# Nanobody substitutions against Gemmatimonadetes CutA

Target, the divalent-cation tolerance protein CutA: MGSREPFRGGARGPAPAPGVCVVFVTGPDRDVLLALGRTLVEERLAACASVLGGVRSVFRWGAAVEEAEEALAILKTTRARLEELTVRIRALHSYDEPEVVAVPAAGGSASYLAWVAGAVADG

Starting nanobody (VHH): QVQLQESGGGLVQAGGSLRLSCAASGSIASFSSSTWYRQAPGKQREWVATMPRTGAILYASSVEGRFTLSRDNAKNTVYLQMNSLKPEDTAVYYCNLRRNRPGYWGQGTQVTVSS

A model of the two together, with the target as the first chain:
Amino acid sequence: MGSREPFRGGARGPAPAPGVCVVFVTGPDRDVLLALGRTLVEERLAACASVLGGVRSVFRWGAAVEEAEEALAILKTTRARLEELTVRIRALHSYDEPEVVAVPAAGGSASYLAWVAGAVADG
Amino acid sequence: QVQLQESGGGLVQAGGSLRLSCAASGSIASFSSSTWYRQAPGKQREWVATMPRTGAILYASSVEGRFTLSRDNAKNTVYLQMNSLKPEDTAVYYCNLRRNRPGYWGQGTQVTVSS
Repeated sequence: MGSREPFRGGARGPAPAPGVCVVFVTGPDRDVLLALGRTLVEERLAACASVLGGVRSVFRWGAAVEEAEEALAILKTTRARLEELTVRIRALHSYDEPEVVAVPAAGGSASYLAWVAGAVADG
Repeated sequence: QVQLQESGGGLVQAGGSLRLSCAASGSIASFSSSTWYRQAPGKQREWVATMPRTGAILYASSVEGRFTLSRDNAKNTVYLQMNSLKPEDTAVYYCNLRRNRPGYWGQGTQVTVSS
């Protein structure tokens, strides 16, 4: 009697989270991040990049709390592409240790999420 | 601390070329990026080009195809080759070297392109 999988651990729960990830990237200004985002979209590592200027960042720098003028890029990709995307961002970014933080999408418009997945499939 | 000195600016006729240099007092190989910005009188500073430590060099669309970034690690110098200059390229050009958010800035070099 194999109850390990289908009987106990195979409960029909909610579907897994979508494979789409939202990725946050900060950088020194809007134009730098837009150029970075364009490259990532052209390379099919991100489906899109949205860039906001006018960001004020507060952070610890050694013993001090510092502030900087920055921009924020919001990218959409898939879990399957996330590692390659992160490596590529680090290679192209102006900072040694850039903020590259991904959050899985909990859900959304099915057609939009499918579009994201198609846009980054096997670039 | 790293000190930066821009040079190579000057007056040039439209269609001409200039090569800007950004000499660093320390090794430039340790920086994650080299960036040029420019600022014309009465305007906000605008990004021109970024050379990350690895990967492709990124250019503003207004200069792509005309400007070329390069570096010489042995001389601790970053270069901006500017060809096919236009009056719209007139500005003070600033070099920025960055490891992380705090970067090092030079004092700028004036480029004036006459029509």

The site on CutA took in helical residues (D31, V32, A35, L36, T39, A91), strand residues (F59, A68, E70) and two loop segments, P28–D29 and L92–E97. Numbering is sequential along each chain and follows no antibody scheme. None of these nanobodies was made or assayed, so every structure and binding effect here is a prediction.

Each mutant was compared with the reference, meaning the best design up to that point, initially the starting sequence.

## CDR3 and CDR1 around the target's S94–D96 loop

R98->S/R101->Q, both in CDR3, sent computed binding sharply down. Binder R98 had rested against target P28, S94 and Y95, while R101 had lain along F59 and Y95 and formed a salt bridge with E70. The mutant could not be placed reliably on the target. Losing long, positive side chains beside an aromatic and acidic surface is a plausible cause, though the two substitutions were not separated.

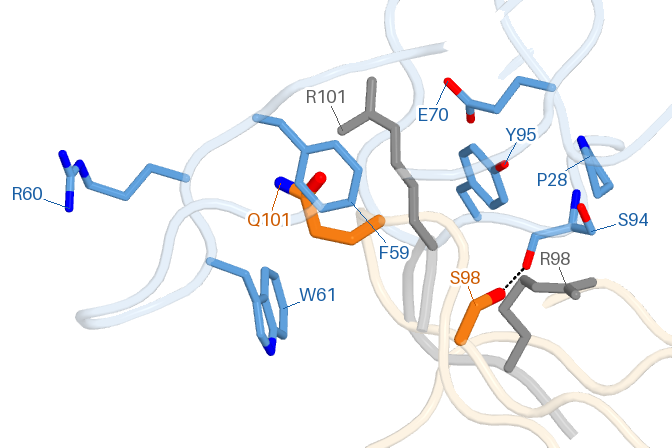
R98->S and R101->Q near target P28, F59, E70 and Y95, with old side chains in gray, new ones in orange and target residues in blue. In every panel, a dashed line is a polar contact in that particular model; the discussion ignores those that don't recur across predictions.

S32->P/G55->A/A56->L, in CDR1 and CDR2, left predicted affinity about level, and the reference stayed. Binder S32 had hydrogen-bonded to the backbone of target S94 and D96. Proline, which has no donor, simply sat against S94–D96. Binder position 55 lost its faint contacts, while L56 reached target L92 more firmly than alanine had, so gains and losses may have cancelled.

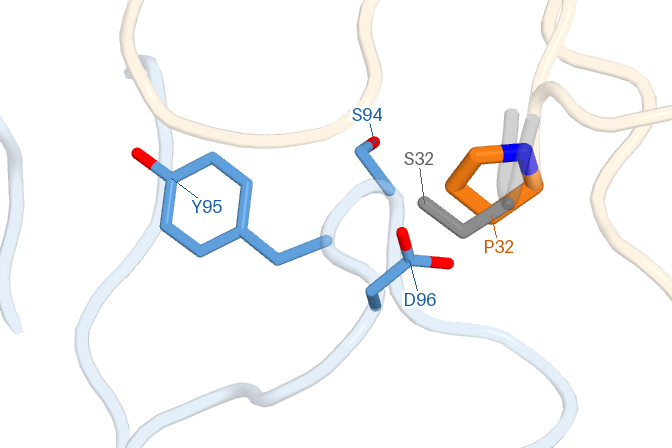
S32->P beside target S94, Y95 and D96.

With S33->A in CDR1 and G103->E in CDR3, the design ranked far better and became the reference. A33 still touched target S94 but lacked serine's hydrogen bond to its backbone, and position 103 had no stable contact before or after. Binder N100 left target W61 and bonded to the D96 backbone, while binder S32 and R99 lost their bonds to it. These rearrangements did not obviously account for so large a gain.

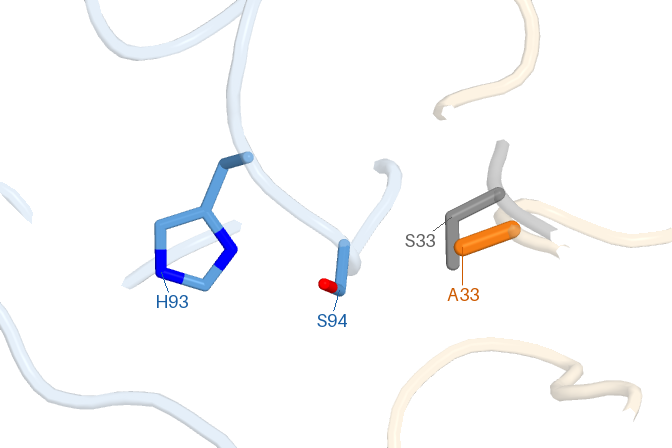
S33->A next to target H93 and S94.

Predicted affinity rose again with P102->R in CDR3, which was carried forward. Neither residue made lasting contact with CutA, and the only addition was binder T54 meeting target A91. Replacing proline may have relaxed the loop, or the positive charge may have suited this acidic site, but the contacts established neither.

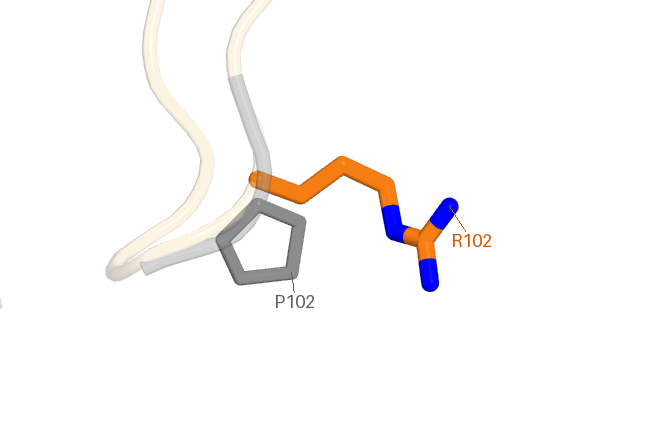
P102->R, with no target residue near enough to be drawn.

## CDR2 and the target's A91–S94 stretch

The CDR2 pair P52->F/A56->G ranked better and became the next reference. Binder P52 had touched only target L92, whereas the phenyl ring spread across V32, L92, H93 and S94, a partly hydrophobic patch. G56 just grazed target L92. Binder S32 gained contact with target S94, and both it and R98 drew away from Y95. The ring was a tempting explanation, but it had arrived together with the glycine.

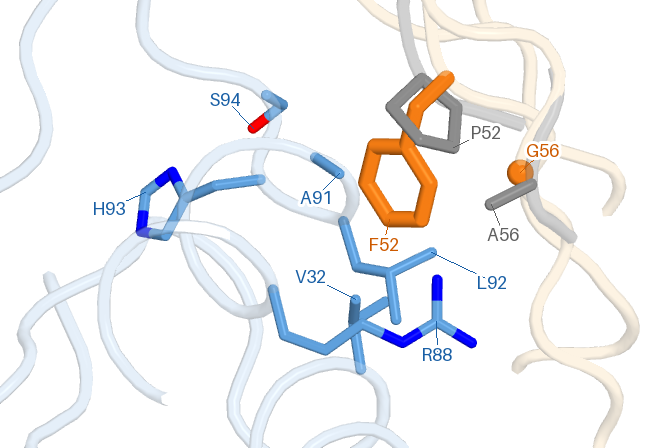
P52->F and A56->G with target V32, R88 and A91–S94.

Computed binding hardly moved for S34->M/F52->A, and the pair was not kept. Position 34 in CDR1 stayed off the target, and A52 retained only target L92. Binder L58 now also reached L92, while S32 and R98 returned to Y95, perhaps making up for the missing ring.

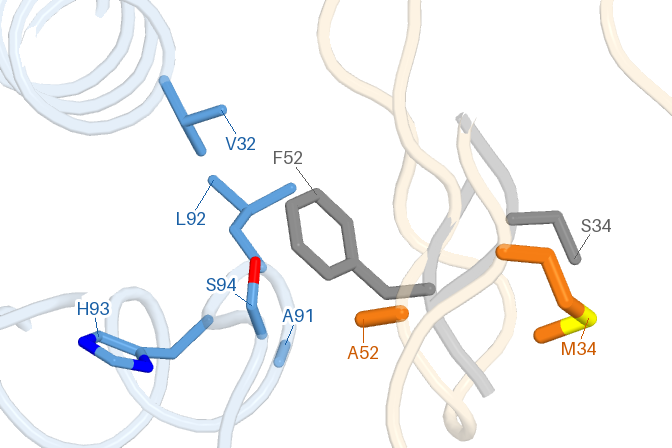
S34->M and F52->A, shown with target V32 and A91–S94.

F52->A alone was likewise predicted to be harmless, and the reference stood. Again position 52 kept only target L92, with binder L58 joining it there. Binder R98 traded target P28 for Y95 and R101 picked up W61, while framework Y37 lost its hydrogen bond to target D29. The ring was therefore dispensable in this background, which argued against crediting it alone for the earlier rise.

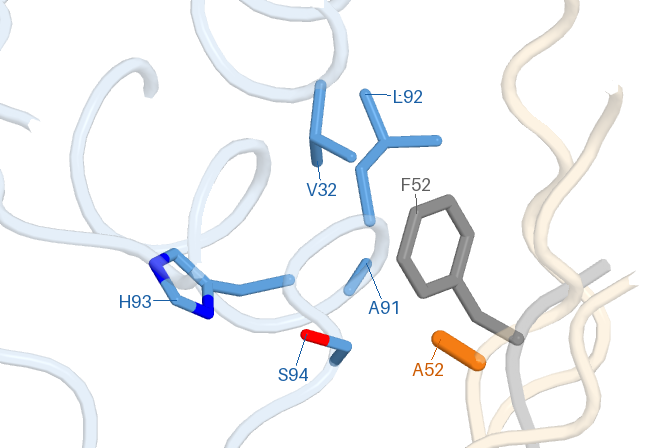
F52->A facing target V32 and A91–S94.

For F52->M, predicted affinity was lower, so phenylalanine remained. Methionine reached target L92 and H93 but not V32 or S94. Lost contact area could not be the whole reason, since alanine had covered less at no cost. Possibly the flexible chain neither filled the patch like the ring nor left room for binder L58 to move in.

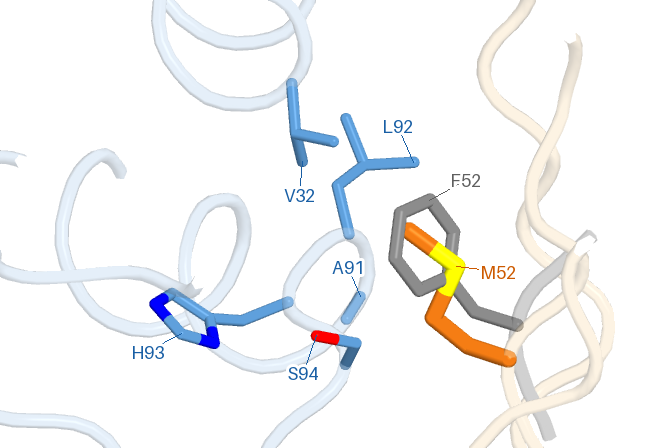
F52->M against target V32 and A91–S94.

T54->G in CDR2 made no real difference to the ranking and was dropped. Binder T54 had leaned on target A91 and hydrogen-bonded to its backbone, and glycine did neither. That bond apparently contributed little, as can happen when water is an equally good partner.

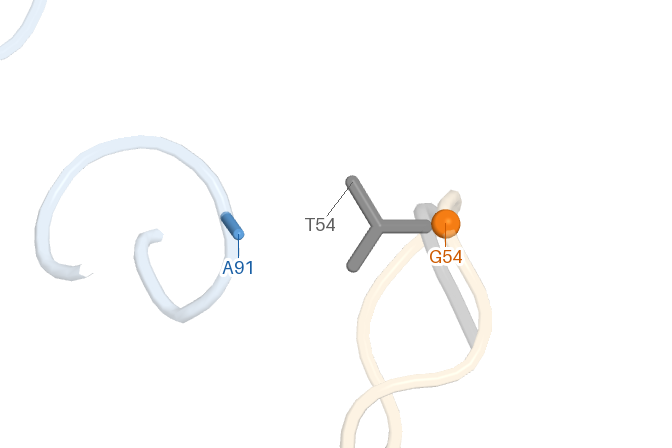
T54->G beside target A91.

## CDR1, CDR2 and CDR3 along the target's A91–D96 stretch

Computed binding went up with A29->S/A33->S/T54->S, and this mutant took over as the reference. Binder position 29 in CDR1 remained clear of the target. The restored S33 touched target S94 without regaining its original hydrogen bond, and S54 preserved threonine's interactions with target A91. In CDR3, N100 added a hydrogen bond to the side chain of target D96. That may have helped, but no single serine could be given the credit.

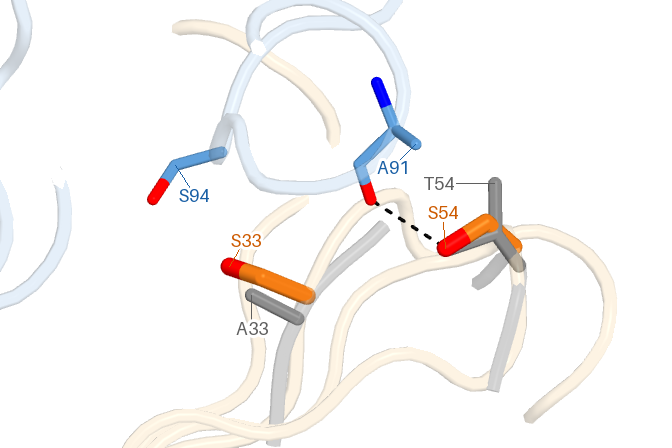
A33->S and T54->S with target S94 and A91.

S33->R/R53->Y was predicted to be very harmful and was discarded. Binder S33 had fitted against target S94, and R53 in CDR2 had formed a salt bridge with target D96. No dependable binding mode emerged for the mutant. Arginine may have been too bulky where serine and alanine had fitted, and tyrosine could not supply the charge pairing. Either could have been responsible.

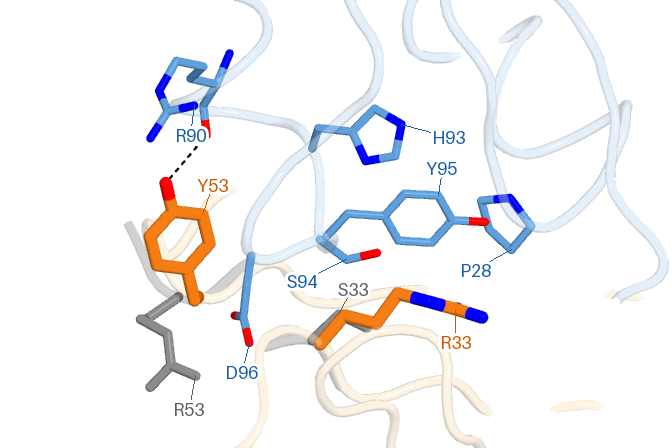
S33->R and R53->Y near target P28, R90 and H93–D96.

Reverting CDR3 with E103->G left predicted affinity essentially unchanged, and E103 stayed. Neither residue engaged the target, although binder N100 lost its bond to the target D96 side chain. Neither the glutamate nor that bond seemed essential here. With serine also back at position 33, the large gain from S33->A/G103->E remained unexplained.

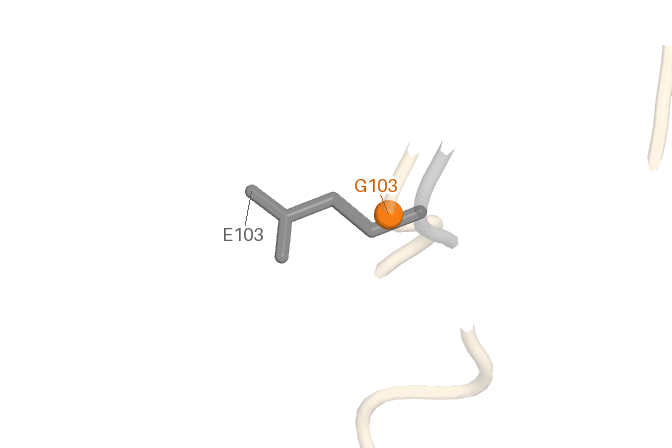
E103->G, which has no target residue close enough to show.

## The target's V32–T39 helix and the neighbouring loop

Predicted affinity fell steeply with L58->H in CDR2, which was not adopted. Leucine had nestled against target A35 and L36. Histidine instead touched A35, R38 and T39, hydrogen-bonding to the A35 backbone and to T39, and the whole nanobody shifted. Binder F52 moved toward target A35 and L36 and off H93, framework W47 lost target V32, and S33 lost S94. The polar ring probably suited this hydrophobic spot poorly, and its new hydrogen bonds did not compensate.

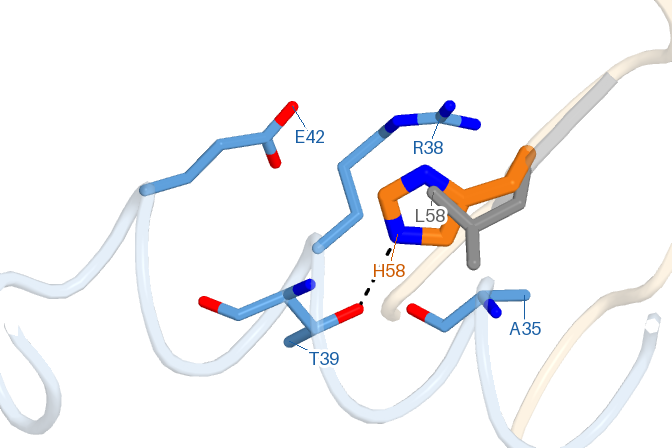
L58->H with target A35, R38, T39 and E42, with the old binder overlaid on the new pose.

S32->T/F52->D ranked far worse, leaving the reference in place. Binder S32 had bonded to the target S94 backbone and F52 had covered V32 and L92–S94, but the mutant yielded no trustworthy complex. Threonine kept a hydroxyl, so the likelier problem was a carboxylate pressed against target V32 and L92, although that was not isolated.

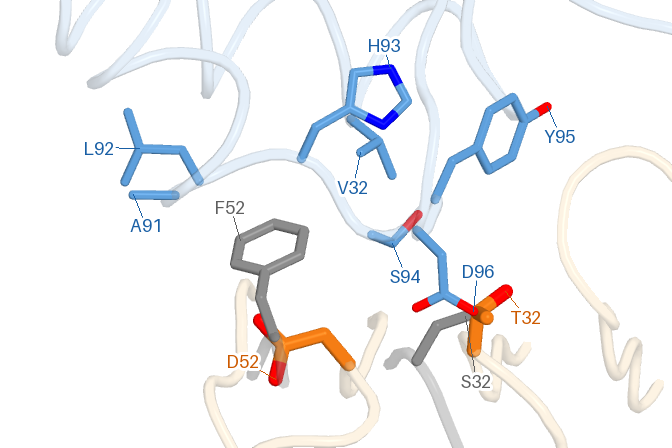
S32->T and F52->D with target V32 and A91–D96.

F52->D/N100->P also drove computed binding far down and was rejected. Again the model could not settle on an arrangement. Besides the charge at position 52, proline removed the amide side chain of binder N100, which had bonded to both backbone and side chain of target D96, and it would have constrained CDR3. Aspartate was common to both mutants, which strengthened the suspicion against it without clearing either partner.

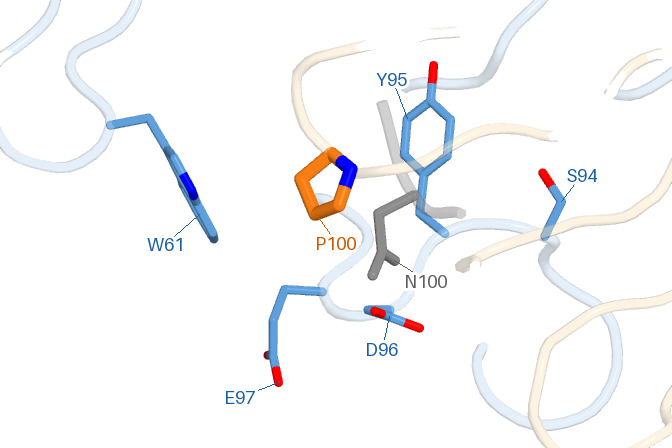
N100->P near target W61 and S94–E97.

L58->M/R98->L ranked worse and was not retained. Binder M58 kept target A35 and L36 and added V32. L98 held on to target Y95 and exchanged P28 for S94, while binder N100 lost all contact with D96. Since the helix contacts survived, a disturbed CDR3 or its lost positive charge seemed the more likely cause, though methionine could have contributed.

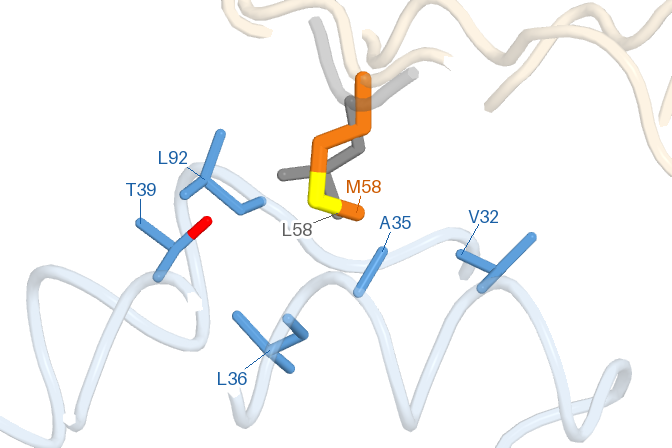
L58->M among target V32, A35, L36, T39 and L92.

## The whole interface

The best design overall was the reference established by A29->S/A33->S/T54->S. It differed from the start by A29->S/P52->F/T54->S/A56->G/P102->R/G103->E, ranked far better, and had a confidently predicted interface.

Final nanobody: QVQLQESGGGLVQAGGSLRLSCAASGSISSFSSSTWYRQAPGKQREWVATMFRSGGILYASSVEGRFTLSRDNAKNTVYLQMNSLKPEDTAVYYCNLRRNRREYWGQGTQVTVSS

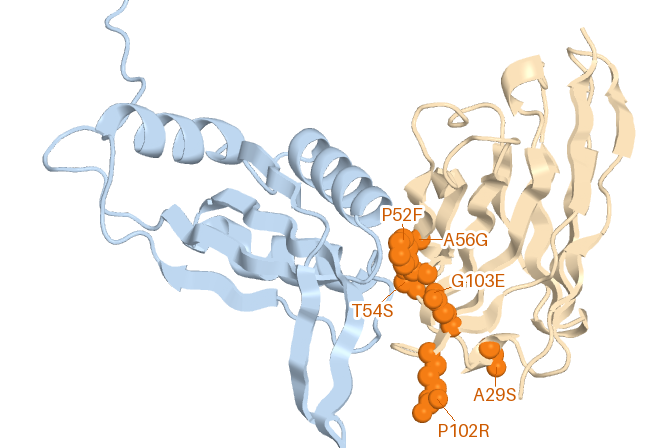
The whole final complex, with the target in pale blue, the binder in pale orange and side chains that differ from the start as orange spheres.

The predictions favored a binder with a hydrophobic face for the target's helix and positive charges for its acidic residues. On the helix, binder W47 covered D31, V32 and A35, with Y37 bonding to nearby D29, though neither framework residue was varied. Leucine was the preferred residue at position 58, against target A35 and L36. Position 52, facing target L92, did equally well with phenylalanine or alanine and less well with methionine.

The charged part of the interface rested on binder R53 pairing with target D96, R101 pairing with E70 beside F59 and Y95, and R98 lying against P28 and Y95. Every mutant that replaced one of these arginines ranked lower, always alongside another substitution. Small residues at binder positions 32 and 33 suited target S94, and N100 provided hydrogen bonds to D96, while position 54 could lose its bond at little cost. R102 was favored without touching the target.

The computed results argued against histidine at position 58 and against giving up the interface arginines. On the weaker evidence of paired substitutions, they also discouraged a negative charge at 52, bulk at 33 and proline at 100.